The target was a PH domain-containing protein from Actinomycetes.

Target sequence: MADIPEEAIDNWISAVANLHDYATRDPADARAADEAVAMLWSGYGYQDAPMQVLRMFCQAIEAGYATALRDVREGRYDAEIQTWRPDLGTF

Starting nanobody, numbered sequentially along its chain: QVQLQESGGGLVQAGGSLRLSCAASERIENILVIGWFRQAPGREREFLAQILGRGDGVYYAESVKDRTTISRDNAKNTVYLEMNNLNADDTGIYFCAALQISRGEGFYIGIYWGQGTQVTVSS

All structures and binding effects below were predicted by computation, and none was measured.

## Mutant 1

Due to G35R+L99H, the predicted interaction was undermined. In the binder, L99 of CDR3 had rested against target W41, while G35 of CDR1 had no lasting contact. The mutant could not be placed reliably, so neither edit could be singled out.

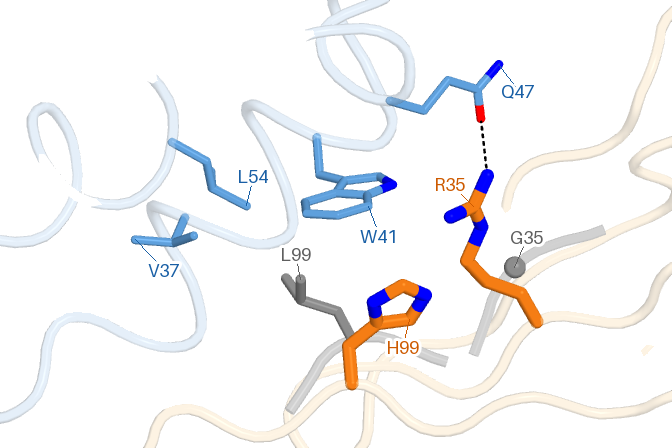
G35R+L99H near target V37, W41, Q47 and L54, with old side chains gray, new ones orange and target residues blue. Here and below, any dashes link polar atoms that lie close in one sampled model; the text follows the consensus of the predictions, so the two can differ.

## Mutant 2

L32Y+G35R left the binder's predicted hold far looser than that of the starting design, still the running best. L32 of CDR1 had touched target D34 and A38, but the new binding geometry was uncertain. Both mutants with G35R had lost ground, suggesting little room for arginine there, though it was never tested alone.

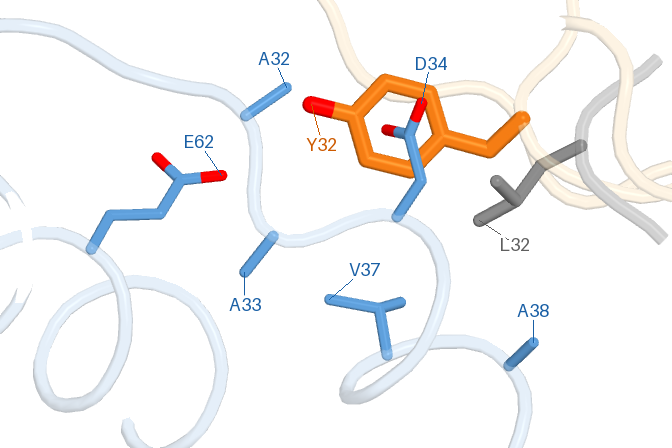
L32Y near target D34, V37 and A38.

## Mutant 3

I111K: essentially no change in predicted binding. In CDR3, isoleucine had lain against target W41 and M51. Lysine kept the M51 contact and hydrogen-bonded to the backbone of target Q47 and A49, but gave up W41, and binder R45 lost its backbone hydrogen bond to target Q47. Gains and losses apparently cancelled, and the edit was not kept.

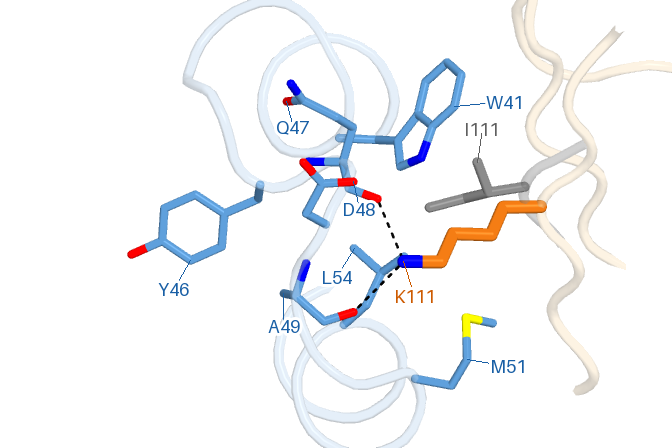
I111K near target W41, Q47, A49 and M51.

## Mutant 4

Carrying V33F+R103Y, the binder formed a far weaker predicted interaction than the running best. V33 of CDR1 had nestled against target A38 and W41, and R103 of CDR3 had formed salt bridges with target D34 and E62. No dependable pose emerged, but crowding by phenylalanine and loss of the positive charge were both plausible causes.

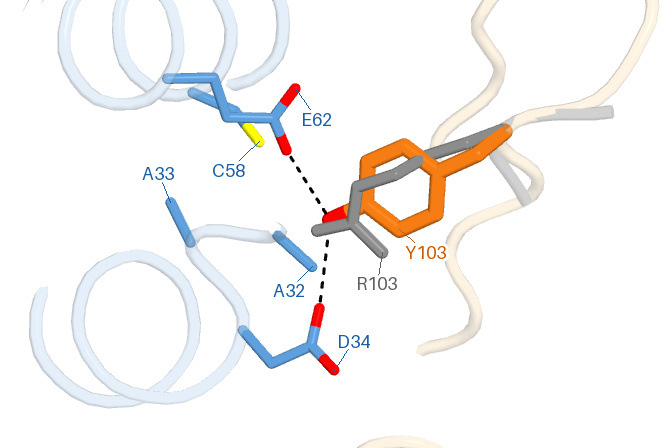
R103Y near target D34 and E62.

## Mutant 5

Predicted engagement of the target by the I111Q variant intensified, making it the running best. Glutamine preserved isoleucine's contacts with target W41 and M51, leaned on target Q47, and added hydrogen bonds to W41 and the Q47 backbone.

Binder R45 again lost its bond to target Q47, and binder F107 slipped off target C58. Unlike lysine, however, the amide bonded to the tryptophan, which may have tipped the balance.

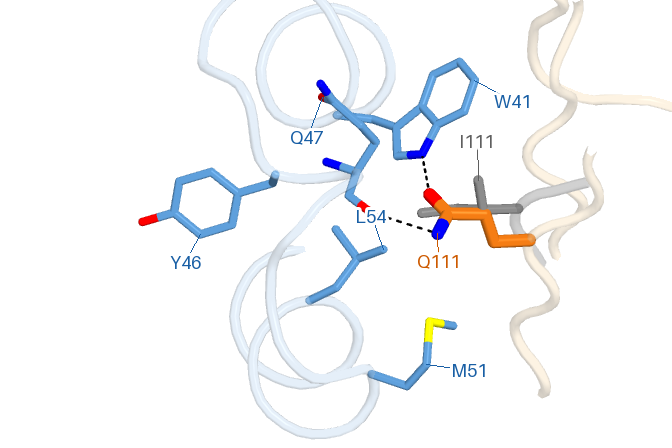
I111Q near target W41, Q47 and M51.

## Mutant 6

Due to F107S+G110W, the predicted interaction was severely undermined. In CDR3, F107 had covered target H20, R55 and Q59, with a backbone hydrogen bond to R55, while G110 only grazed target M51. The mutant had no trustworthy pose. Removing a broad ring or adding bulk to the loop could each have been costly.

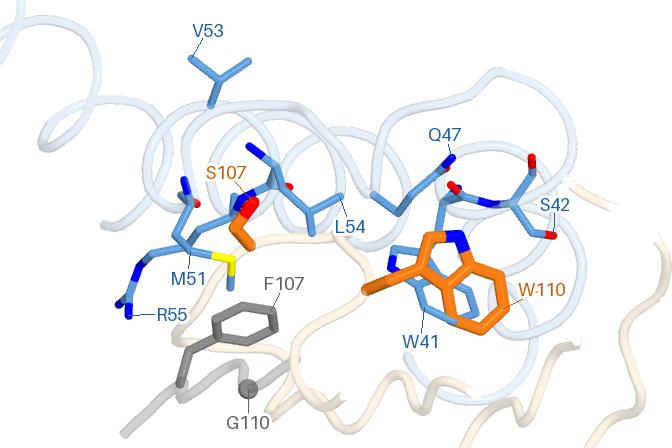
F107S+G110W laid onto the earlier design's pose, near target W41, M51, L54 and R55.

## Mutant 7

R103L+Q111L left the predicted hold looser than that of the running best. The mutant's placement was uncertain, but leucine could supply neither R103's salt bridges to target D34 and E62 nor Q111's side-chain hydrogen bonding around target W41 and Q47. Either loss might have accounted for the decline.

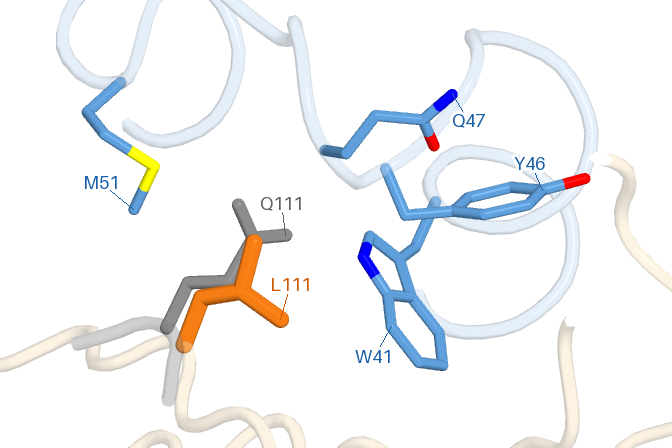
Q111L near target W41, Q47 and M51.

## Mutant 8

L99Q: a worse binder, by prediction. Leucine had sat against target W41, and the model could not settle on a pose with glutamine. This single edit suggested that position 99 needed a nonpolar side chain, even though glutamine had helped beside the same tryptophan at position 111.

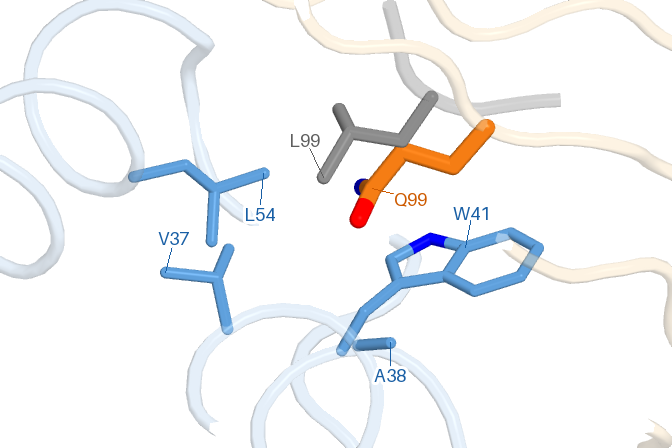
L99Q near target V37, W41 and L54.

## Mutant 9

Carrying L99F+F107Y, the binder formed a stronger predicted interaction than the running best and replaced it. Where leucine had reached only target W41, F99 also met target L54 and C58, apparently filling a hydrophobic patch more fully.

Y107 retained the contacts with target H20, R55 and Q59. It lacked the earlier backbone bond to R55, but touched and hydrogen-bonded to target E62, a natural partner for a hydroxyl. Both edits were carried forward, their separate contributions unknown.

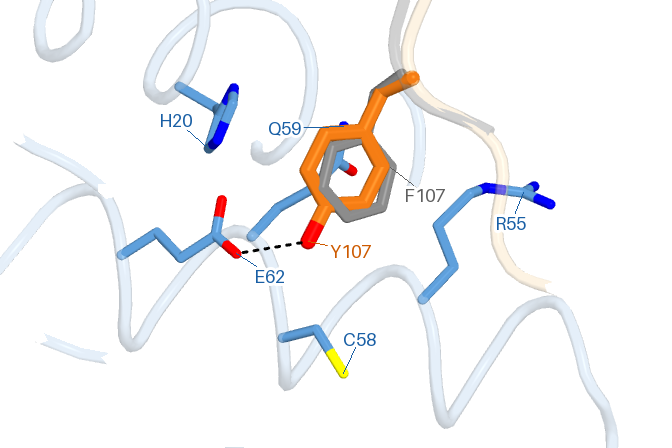
F107Y near target H20, R55, Q59 and E62.

## Mutant 10

Predicted engagement by the Y107Q variant waned. Tyrosine had spanned target H20, R55, Q59 and E62, whereas glutamine merely brushed R55 and Q59. A flexible polar side chain seemed a poor substitute for the ring and its bond to E62.

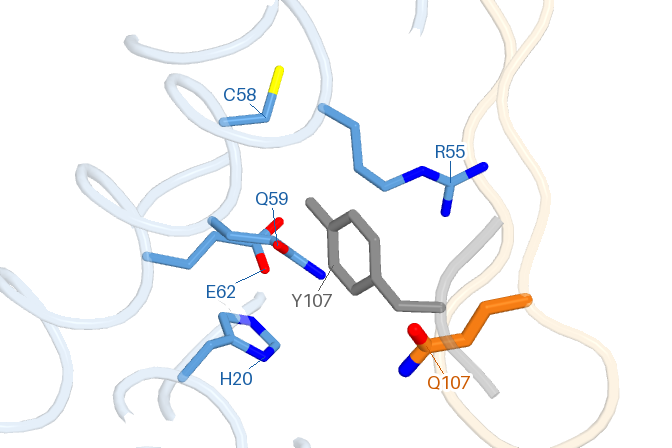
Y107Q near target H20, R55, Q59 and E62.

## Mutant 11

Due to Y107G, the predicted interaction was undermined. Glycine made a backbone hydrogen bond to target R55, but all of tyrosine's packing and its bond to target E62 vanished. Backbone contact alone appeared insufficient here.

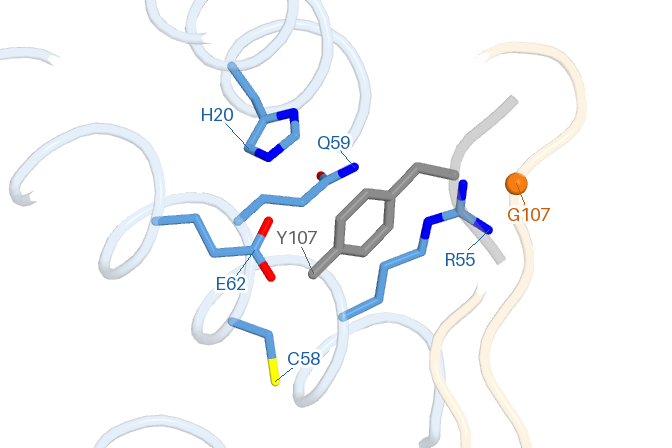
Y107G near target H20, R55, Q59 and E62.

## Mutant 12

G110E left the predicted hold about as it was, and was not kept. Like glycine, glutamate only skimmed target M51, and it found no charged partner. Binder L32, Y59 and Q111 lost packing against target V37, G43 and W41, respectively, at no evident cost.

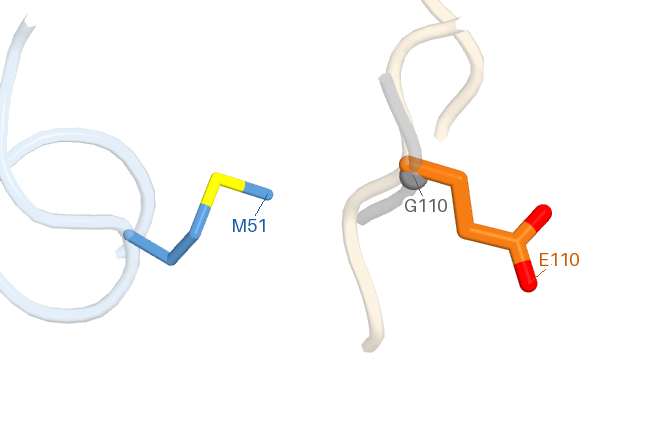
G110E near target M51.

## Mutant 13

A98M+Y107K: a worse predicted binder. At position 98 of CDR3, methionine hardly reached target W41, much like alanine. K107 exchanged tyrosine's contacts for a salt bridge to target D21. Elsewhere, binder R103 gained packing against target E62, and binder L32 left target V37. The new salt bridge probably did not repay the lost ring, although A98M could have contributed.

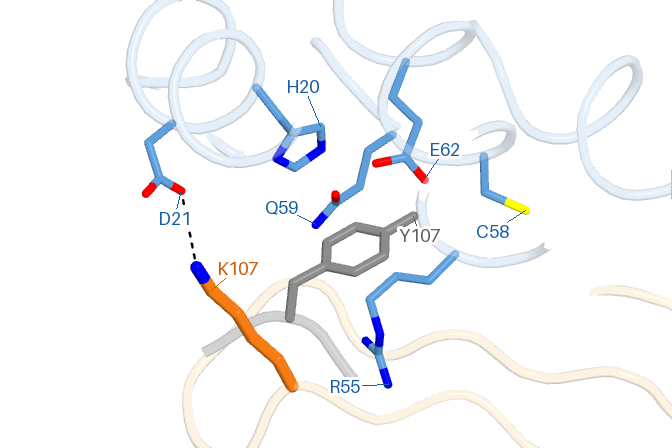
Y107K near target H20, D21, R55 and E62.

## Mutant 14

Carrying A97T+Y107I, the binder formed a far weaker predicted interaction than the running best. T97 in CDR3 touched target W41, as alanine had. I107 lay against target R55, C58 and Q59 and made a backbone bond to R55, but missed H20 and E62.

Binder L32 also lost target V37, and binder F47 and Y59 lost target G43. These scattered losses hinted at a shift in the binder's seating, which either edit might have caused.

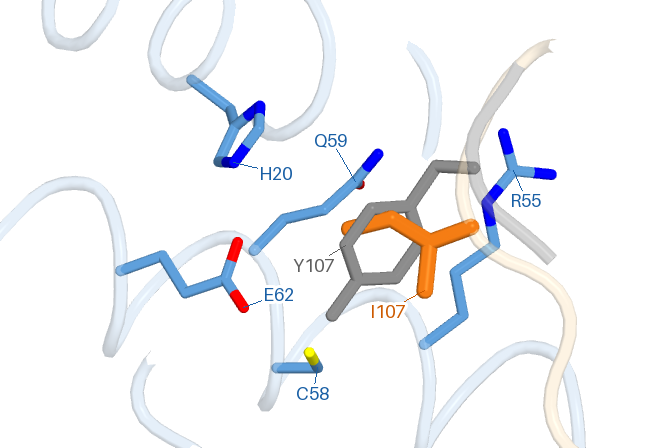
Y107I near target R55, C58, Q59 and E62.

## Mutant 15

Predicted engagement by the F99K variant waned. Lysine still touched target W41 but lost L54 and C58. Among other shifts, binder I109 picked up target C58, while binder Q50 and Q111 lost packing against target S42 and Q47, respectively. As with glutamine, the likely problem was a polar group in a hydrophobic patch.

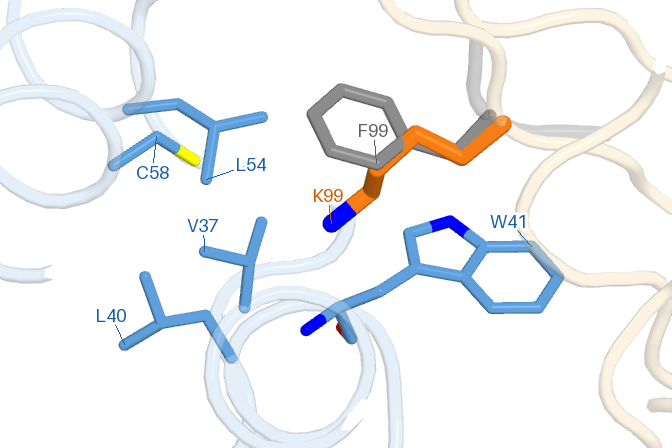
F99K near target W41, L54 and C58.

## Mutant 16

Due to Q50R, the predicted interaction was reinforced, and this mutant became the running best. In CDR2, glutamine had touched and hydrogen-bonded to target S42. Arginine gave up that bond but stayed against S42, added contact with target M39 and formed a salt bridge to target E35.

Its length and charge seemed to suit this acidic site, outweighing the contacts that binder L32 and Y59 lost with target V37 and G43.

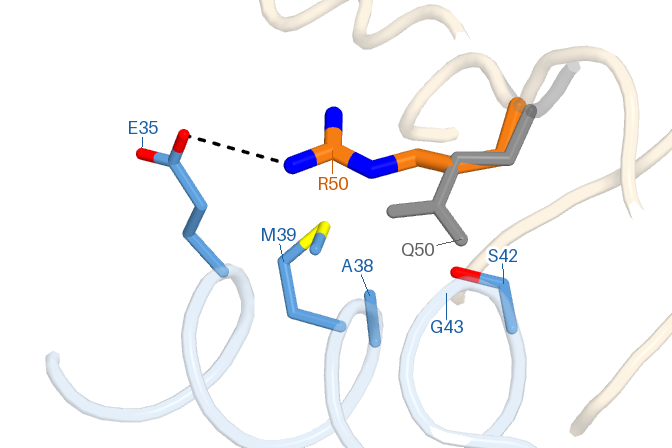
Q50R near target E35, M39 and S42.

## Mutant 17

Y107F+I109V left the predicted hold far looser than that of the running best. F107 kept tyrosine's packing and added target C58, but could not hydrogen-bond to target E62. Nearby in CDR3, the shorter V109 retained target M51 and R55 but lost L54.

Binder R50 also left target M39, while binder L32 regained target V37. The missing hydroxyl and the shortened side chain may both have mattered, though the contacts did not fully explain so large a drop.

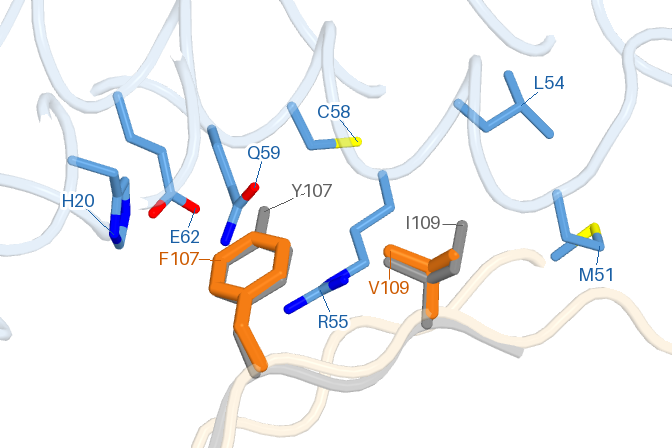
Y107F+I109V near target M51, L54, R55 and E62.

## Mutant 18

L52K: no real change in predicted binding, so the edit was not kept. In CDR2, leucine's packing against target E35 became a salt bridge. However, binder R103 now lay close to the like-charged target R31, and binder R54 lost its contact with R31. With binder R50 already paired to target E35, a second positive charge may have had little to add.

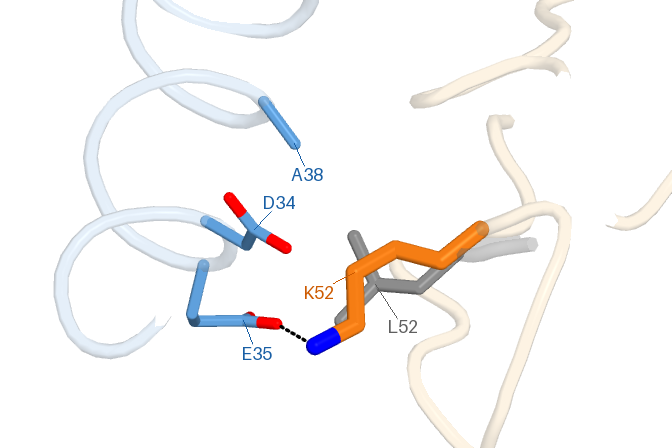
L52K near target D34, E35 and A38.

## What the predictions favor

The best design overall was mutant 16, which combined Q50R+L99F+F107Y+I111Q. It was predicted to bind far better than the starting nanobody, with moderate confidence in the modelled interface.

Final sequence: QVQLQESGGGLVQAGGSLRLSCAASERIENILVIGWFRQAPGREREFLARILGRGDGVYYAESVKDRTTISRDNAKNTVYLEMNNLNADDTGIYFCAAFQISRGEGYYIGQYWGQGTQVTVSS

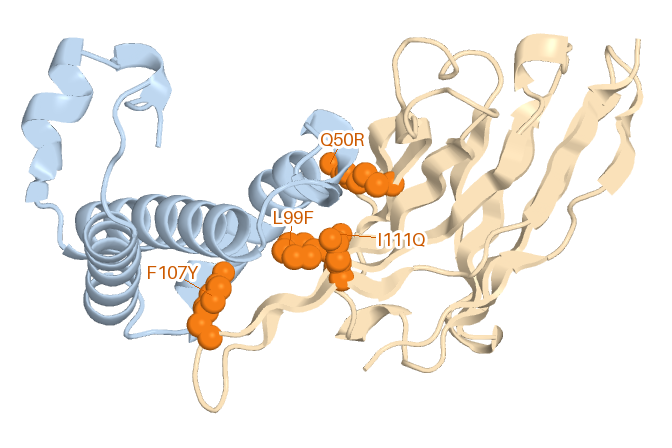
The whole final complex, with the target pale blue, the binder pale orange and side chains that differ from the start as orange spheres.

The predictions favored nonpolar packing around target W41, supplied by binder V33, F37, A97 and F99. Position 99 did best with phenylalanine, which also reached target L54 and C58, and binder I109 extended the packing across target M51, L54 and R55. At position 111, they favored glutamine, able to hydrogen-bond to target W41 and the Q47 backbone. At 107, they favored tyrosine, lying across target H20, R55 and Q59 and bonding to E62.

Around this core, the target's acidic residues were met by arginines: binder R50 paired with E35, R103 with D34 and E62, and R45 with D48. A new salt bridge was not enough in itself, as the lysines at binder positions 52 and 107 showed.

The predictions argued against polar or charged side chains at binder position 99 and against losing the ring at 107. On the weaker evidence of paired edits, they also discouraged replacing R103, shortening I109, or adding bulk at positions 32, 33 and 35 of CDR1.